A tryptophan sits on a strand of our target, a bleomycin resistance protein from Bacteroidota, in a site made mostly of strands and bordered by a loop. Facing it is a minibinder of 64 residues. Every structure and ranking we discuss is a computed prediction of the interface, with no experiment behind it.

The target sequence, which may be one domain of the protein: MSQTIIPIFRIFDYPKAVEFYVNWLGFTIAWEHRFGENSPVYLEITKGDLKLHLSEHHSDATPGSKVLIDYPELESFHKELIAKNYHYMKPGFNEAFWGAWVVNVIDPFGNRLEFFQRIEKPVTP

The starting binder: SLRARIEKNLQSFVDWIKSLGYEAEIISIKIKKDSKDRPYGQVHPRIRDSKGEVVEEGDNLRVN

Structure prediction before any mutation:
């Protein structure tokens, strides 16, 4: 059994979070908890082995944090994102200087996700 | 399956509560459908602190 990290991202609008993380990025909501209809929500989203928490609770996180996500088959994922025509952005598929393909997205609240896949080259370190 | 998925995700919530130093007892699970006819669990957790006192309870957990 290995140690894991669960990032918590601050969100401010549940419908916009669902539009970004679920409808566009393809995460699913594992569970969500709220004391009442207009109370802050706290939820767990997953995609394969990826796990994130999203919180409307002010003290749980601040916006502007970034995660790097090692993501196999990144070009196929990028094509899927473009094909879905998310209204607010068209992310690039770029080669980063450190030797990876990257896809960068920013959620409606300022949280950042960088999906990367290392480029396998026959190089000497 | 729906049952296996709901049980896995519910266990993830219970484990999360335990990691915070609490205990979650699941009082009821009702299978409901959303506006797009997709099934989910409406769950009533009862959460106790280390002294056994109930600190939170209600039909306020949704599990997909």

That tryptophan is the target's W31. The binder's first helix lies across it with F13 and W16, while N9 rests on the target's A30 and S12 hydrogen-bonds to the target's E44. The binder's third strand and tail run alongside the target strand, pairing backbones through N60, R62 and N64. On that same binder strand, L61 leans on the target's W31 and H33, and E56 meets the target's loop residue F35.

Each candidate is made from, and compared with, the best design so far, which we call the working design.

## Candidate 1: N9T and V63T

We begin with N9T in the helix and V63T in the third strand, and the pair ranks far worse. Originally N9 rests on the target's A30, and V63 grazes A30 and W31. With threonine at both positions, the binder has no reliable placement. Branching may suit the helix poorly, or a hydroxyl may be unwelcome at 63, but we cannot separate the two.

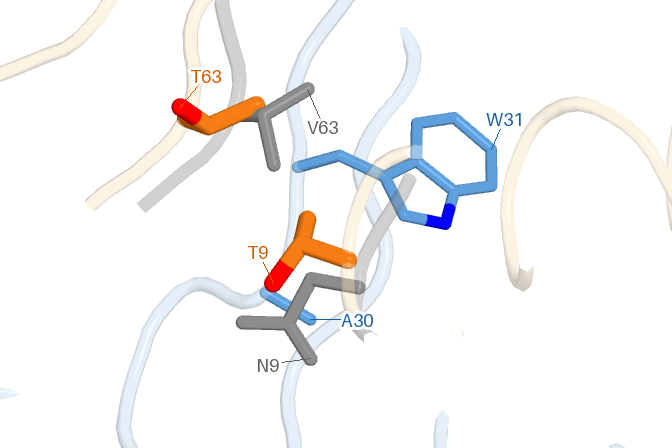
N9T and V63T near the target's A30 and W31, with old side chains gray, new ones orange and target residues blue. In every panel, a dashed line is a polar contact in that particular model; only those that persist from model to model count as bonds in the text.

## Candidate 2: F13Y

F13Y adds a hydroxyl to a ring on the helix, and it ranks better. The phenylalanine lies against the target's W31 and H33; the tyrosine keeps only W31. Nearby, the binder's S12 gains a hydrogen bond to the target's K51, so the benefit may come from a small resettling of the helix. Y13 joins the working design.

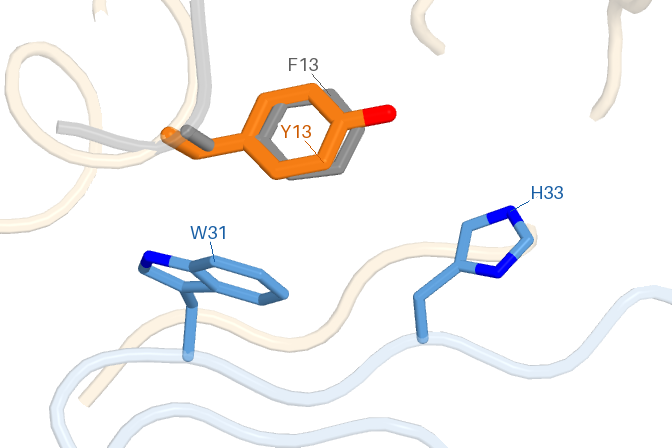
F13Y beside the target's W31 and H33.

## Candidate 3: W16L

One turn along the helix, W16L leaves the ranking about level. In the working design, W16 reaches the target's I6, W31 and H53, whereas leucine reaches just W31. A smaller hydrophobic side chain apparently suffices here, but with no gain, W16 stays.

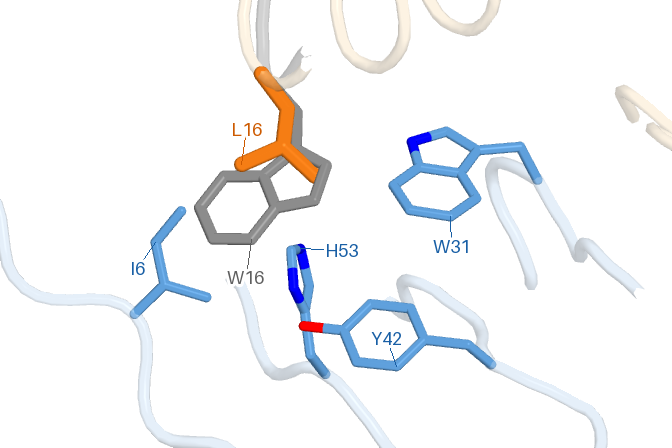
W16L among the target's I6, W31, Y42 and H53.

## Candidate 4: S12E and Y13F

Combining S12E with Y13F gives a candidate that ranks far worse. We start with S12 bonded to the target's E44 and K51 and Y13 on its W31, and end with no dependable pose. Since the starting binder docks with F13, suspicion falls on the glutamate, which would bring negative charge toward E44. This pair alone cannot settle that.

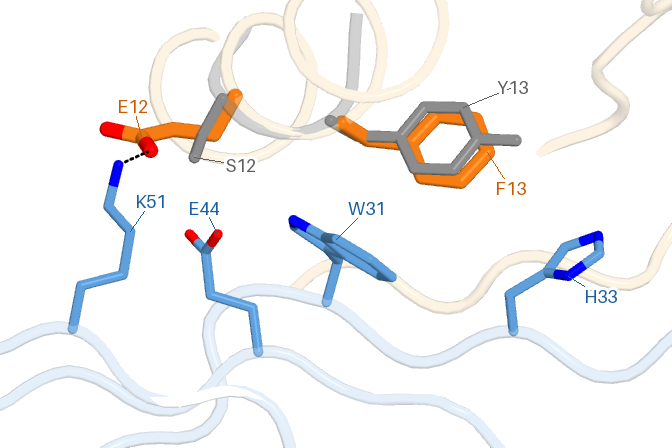
S12E and Y13F with the target's W31, H33, E44 and K51.

## Candidate 5: N60D

Over on the third strand, N60D ranks worse. The asparagine touches the target's H33 and makes a backbone hydrogen bond with its R34. Aspartate lies against R34 but loses that bond, and the binder's E56 loses its hydrogen bond to H33. An acid beside an arginine looks attractive, yet here it seems to disturb the strand pairing.

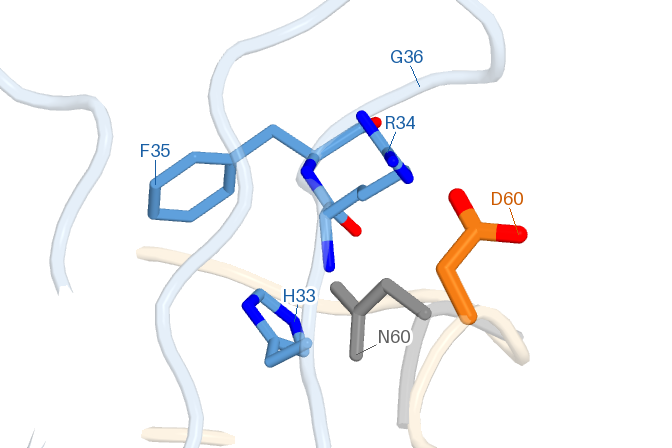
N60D alongside the target's H33, R34, F35 and G36.

## Candidate 6: N64D

The same exchange at the binder's last residue, N64D, ranks far worse. N64 hydrogen-bonds to the backbone of the target's I29 and pairs with the backbone of A30; with aspartate, the prediction finds no convincing arrangement. An amide can donate a hydrogen bond to a backbone carbonyl and a carboxylate cannot, which may be the difference.

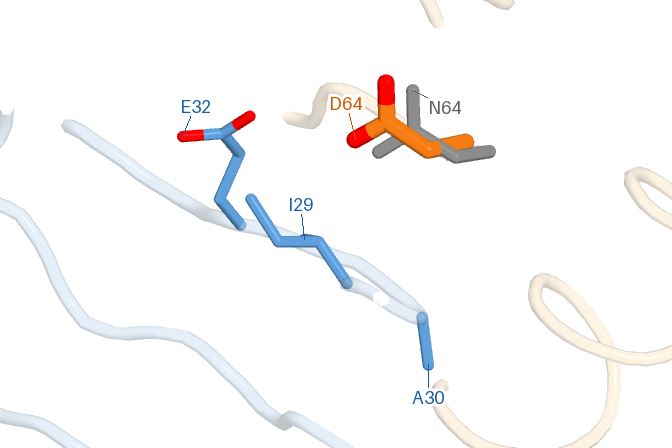
N64D near the target's I29, A30 and E32.

## Candidate 7: Y13L and E56D

Next come Y13L on the helix and E56D on the third strand, together ranking far worse. Beforehand, Y13 covers the target's W31, while E56 bonds to its H33 and touches F35. Afterward the docking is too uncertain to read. One mutation removes a ring and the other shortens an acid's reach, and either could be responsible.

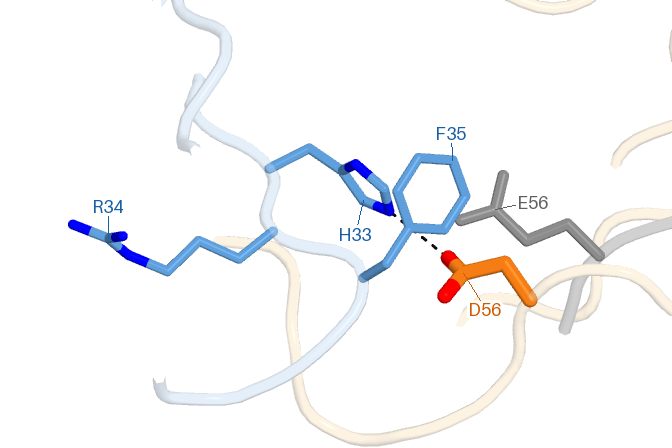
E56D near the target's H33, R34 and F35.

## Candidate 8: N9V and Y13S

Two helix mutations, N9V and Y13S, also rank far worse. The original residues sit on the target's A30 and W31 respectively, and their replacements yield no trustworthy pose. Serine offers a hydroxyl without tyrosine's broad surface, and valine is a poor helix former, so both are plausible causes.

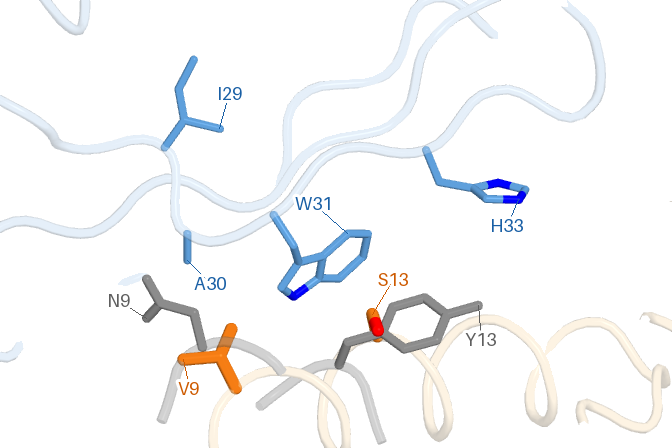
N9V and Y13S facing the target's I29, A30, W31 and H33.

## Candidate 9: V63S

With V63S on the third strand, the ranking gets worse. Valine only brushes the target's A30 and W31, while serine makes a hydrogen bond to the backbone of A30. Notice that a new bond need not help. Valine's preference for strands, or its nonpolar surface, may be worth more.

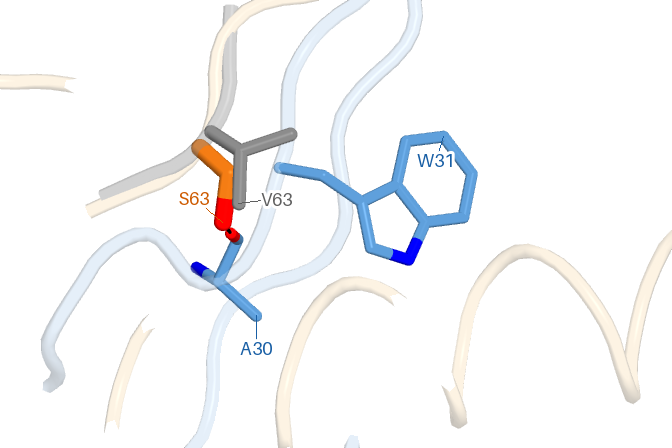
V63S next to the target's A30 and W31.

## Candidate 10: N60D and R62H

N60D returns, now with R62H, and the result ranks worse. Again D60 touches the target's R34 without the backbone bond that N60 makes. H62 preserves the backbone pairing with the target's E32 but gives up arginine's packing and salt bridge there. Because N60D ranks worse alone, we cannot say the histidine does harm.

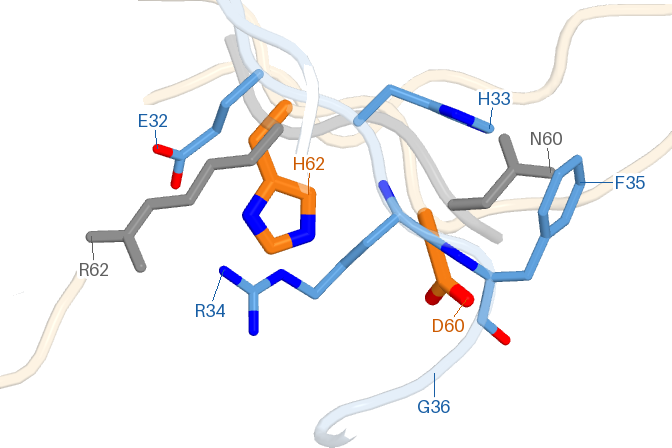
N60D and R62H along the target's E32, H33, R34, F35 and G36.

## Candidate 11: E56L

Putting a hydrophobic residue on the third strand with E56L ranks worse. Glutamate touches the target's F35 and hydrogen-bonds to its H33. Leucine nestles against both but cannot make the bond, which suggests that this spot values a polar partner for the histidine over extra packing.

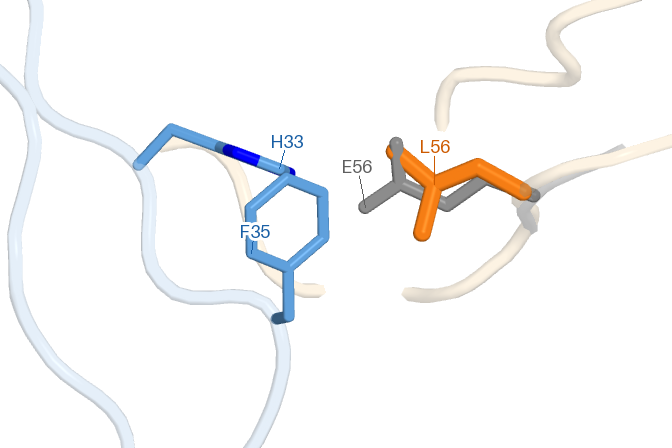
E56L against the target's H33 and F35.

## Candidate 12: N9E

Back on the helix, N9E ranks far worse. Asparagine sits against the target's A30, and glutamate leaves the binder without a settled position. This time a single mutation at 9 is enough. Added length or negative charge near the target's E44 could explain it, though we have no reliable contacts to check.

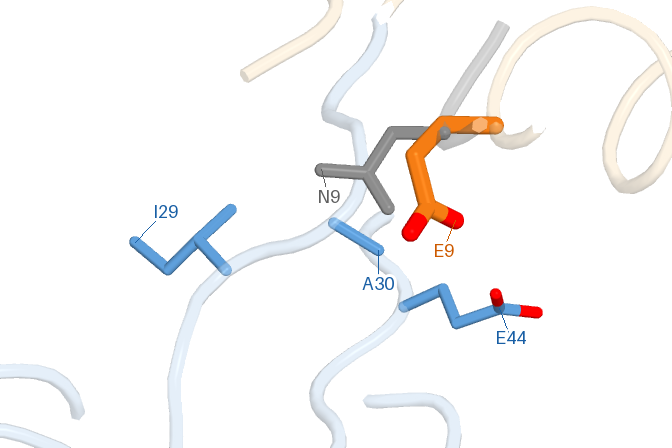
N9E near the target's I29, A30 and E44.

## Candidate 13: Y13M

Y13M comes out worse in the ranking. Methionine still meets the target's W31, as tyrosine does, but the binder's strand suffers: N60 loses its backbone bond to the target's R34, and R62 loses its packing and salt bridge with E32. Perhaps a rigid ring on the helix helps seat the whole binder in a way a flexible chain cannot.

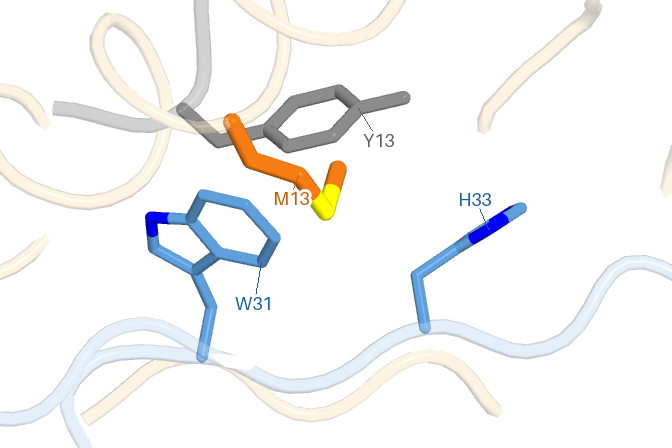
Y13M beside the target's W31 and H33.

## Candidate 14: W16F and R62K

W16F on the helix and R62K on the third strand together rank better. Compared with tryptophan, F16 keeps the target's W31 and H53 and trades I6 for Y42. K62 retains the backbone bond and packing with the target's E32, though the salt bridge goes. The smaller ring may fit its aromatic neighbors well, but neither mutation is tested alone, so the credit belongs to the pair. Both enter the working design.

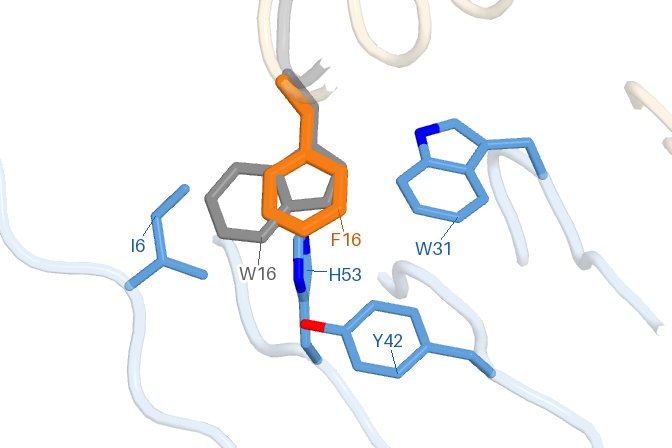
W16F among the target's I6, W31, Y42 and H53.

## Candidate 15: Y13E

An acid in the middle of the helix face, Y13E, ranks far worse. Tyrosine's contact with the target's W31 gives way to a complex that cannot be placed with confidence. The likely trouble is losing the ring while pressing a charge against a largely nonpolar surface.

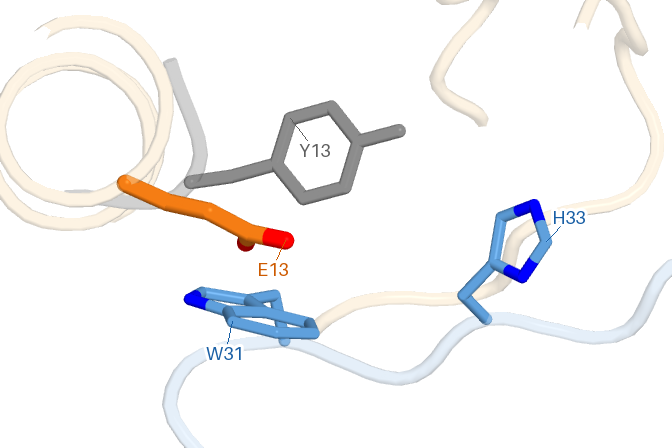
Y13E laid onto the earlier design's pose, with the target's W31 and H33.

## Candidate 16: S12E

Now we see S12E by itself, and it ranks far worse. Serine hydrogen-bonds to both E44 and K51 of the target. Glutamate forms a salt bridge with K51, but it also lands close to the like charge of E44. We can infer that a small neutral hydroxyl suits both neighbors, whereas a longer acid satisfies one and repels the other.

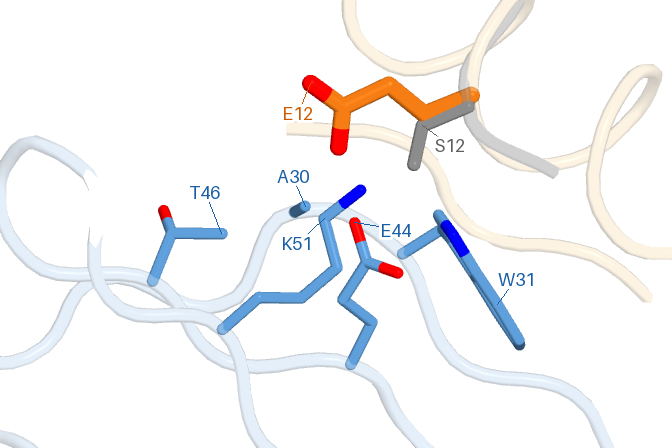
S12E with the target's A30, W31, E44, T46 and K51.

## Candidate 17: L61K

On the third strand, L61K ranks worse. Leucine lies against the target's W31 and H33; lysine instead bonds to the backbone of its E32. The binder's N9 and S12 gain hydrogen bonds to W31, and Y13 gains one to H33. Meanwhile S12 lets go of the target's K51, F16 of H53 and E56 of H33. The rearranged polar contacts apparently cannot repay the lost hydrophobic packing.

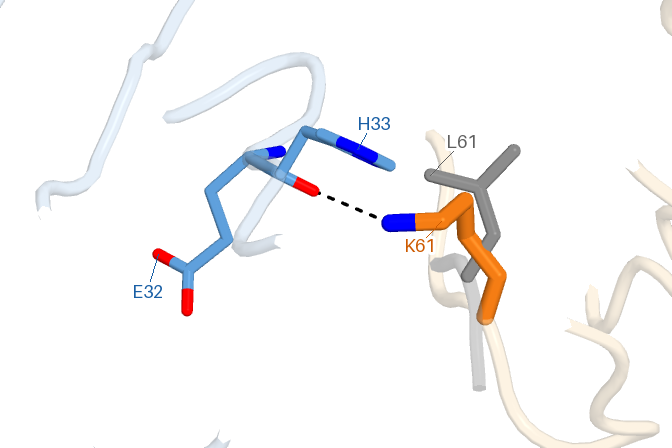
L61K with the target's E32 and H33, the old binder laid onto the new pose.

## Candidate 18: P45L

P45L, in the binder's second strand, ranks better. Proline has no consistent contact with the target, and leucine only just reaches its H33. Elsewhere, the binder's Y13 picks up packing on H33, and N60 on the target's R34 and F35. Replacing proline restores a backbone NH and may steady the binder's sheet, so the benefit is probably indirect. We carry L45 forward.

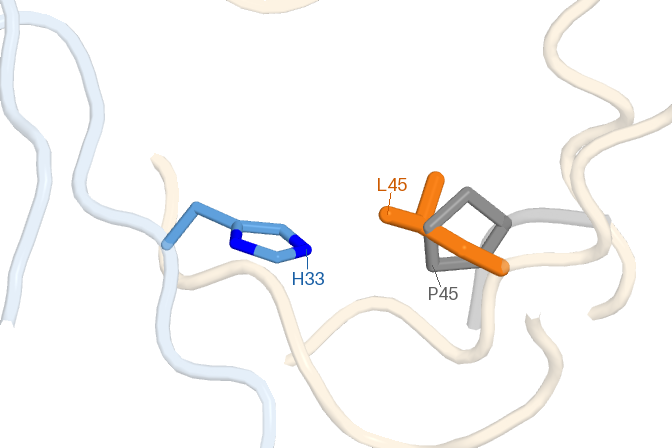
P45L near the target's H33.

## Candidate 19: E56R

Reversing a charge on the third strand with E56R ranks far worse. Arginine keeps glutamate's contact with the target's F35 but lacks its hydrogen bond to H33. The binder's N60 gains a bond to the F35 backbone while losing its packing on H33 and F35, and Y13 leaves H33 too. As with leucine here, the histidine loses a partner, and the bulky positive side chain may further unsettle its surroundings.

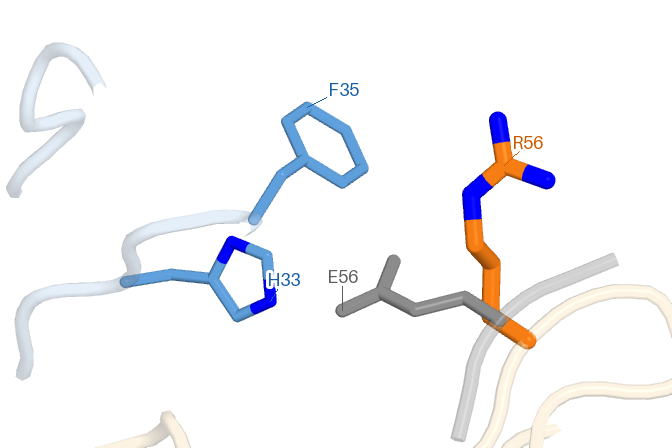
E56R beside the target's H33 and F35.

## What this target wants

The best design overall is candidate 18, carrying F13Y, W16F, R62K and P45L. It ranks far better than the start, and its interface is predicted with confidence.

Its sequence: SLRARIEKNLQSYVDFIKSLGYEAEIISIKIKKDSKDRPYGQVHLRIRDSKGEVVEEGDNLKVN

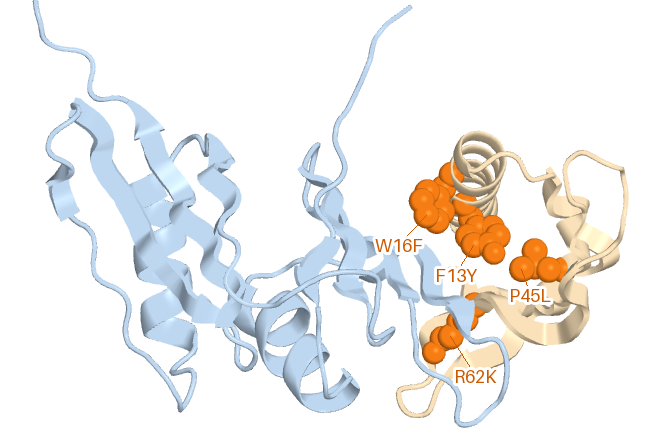
The whole final complex, with the target pale blue, the binder pale orange and side chains that differ from the start as orange spheres.

The predictions favor covering the target's W31 with binder positions 13, 16 and 61. Position 13 prefers an aromatic ring, with tyrosine the best tried. Position 16 accepts several hydrophobic residues, and phenylalanine, introduced with K62, lies against the target's W31, Y42 and H53. Position 61 does better with leucine than lysine.

They also favor continuous backbone pairing, with the binder's N60, K62 and N64 opposite the target's R34, E32 and A30. The neutral amides at 60 and 64 are worth keeping, while the salt bridge at 62 appears dispensable. Valine is preferred to serine at binder position 63, and leucine to proline at 45.

Around this core, the predictions favor asparagine at binder position 9, a small hydroxyl at 12 for the target's E44 and K51, and glutamate at 56 for its H33. What they advise against is adding acids at 9, 12, 13, 60 or 64, putting leucine or arginine at 56, and gaining a new polar contact at the expense of the packing and pairing already in place.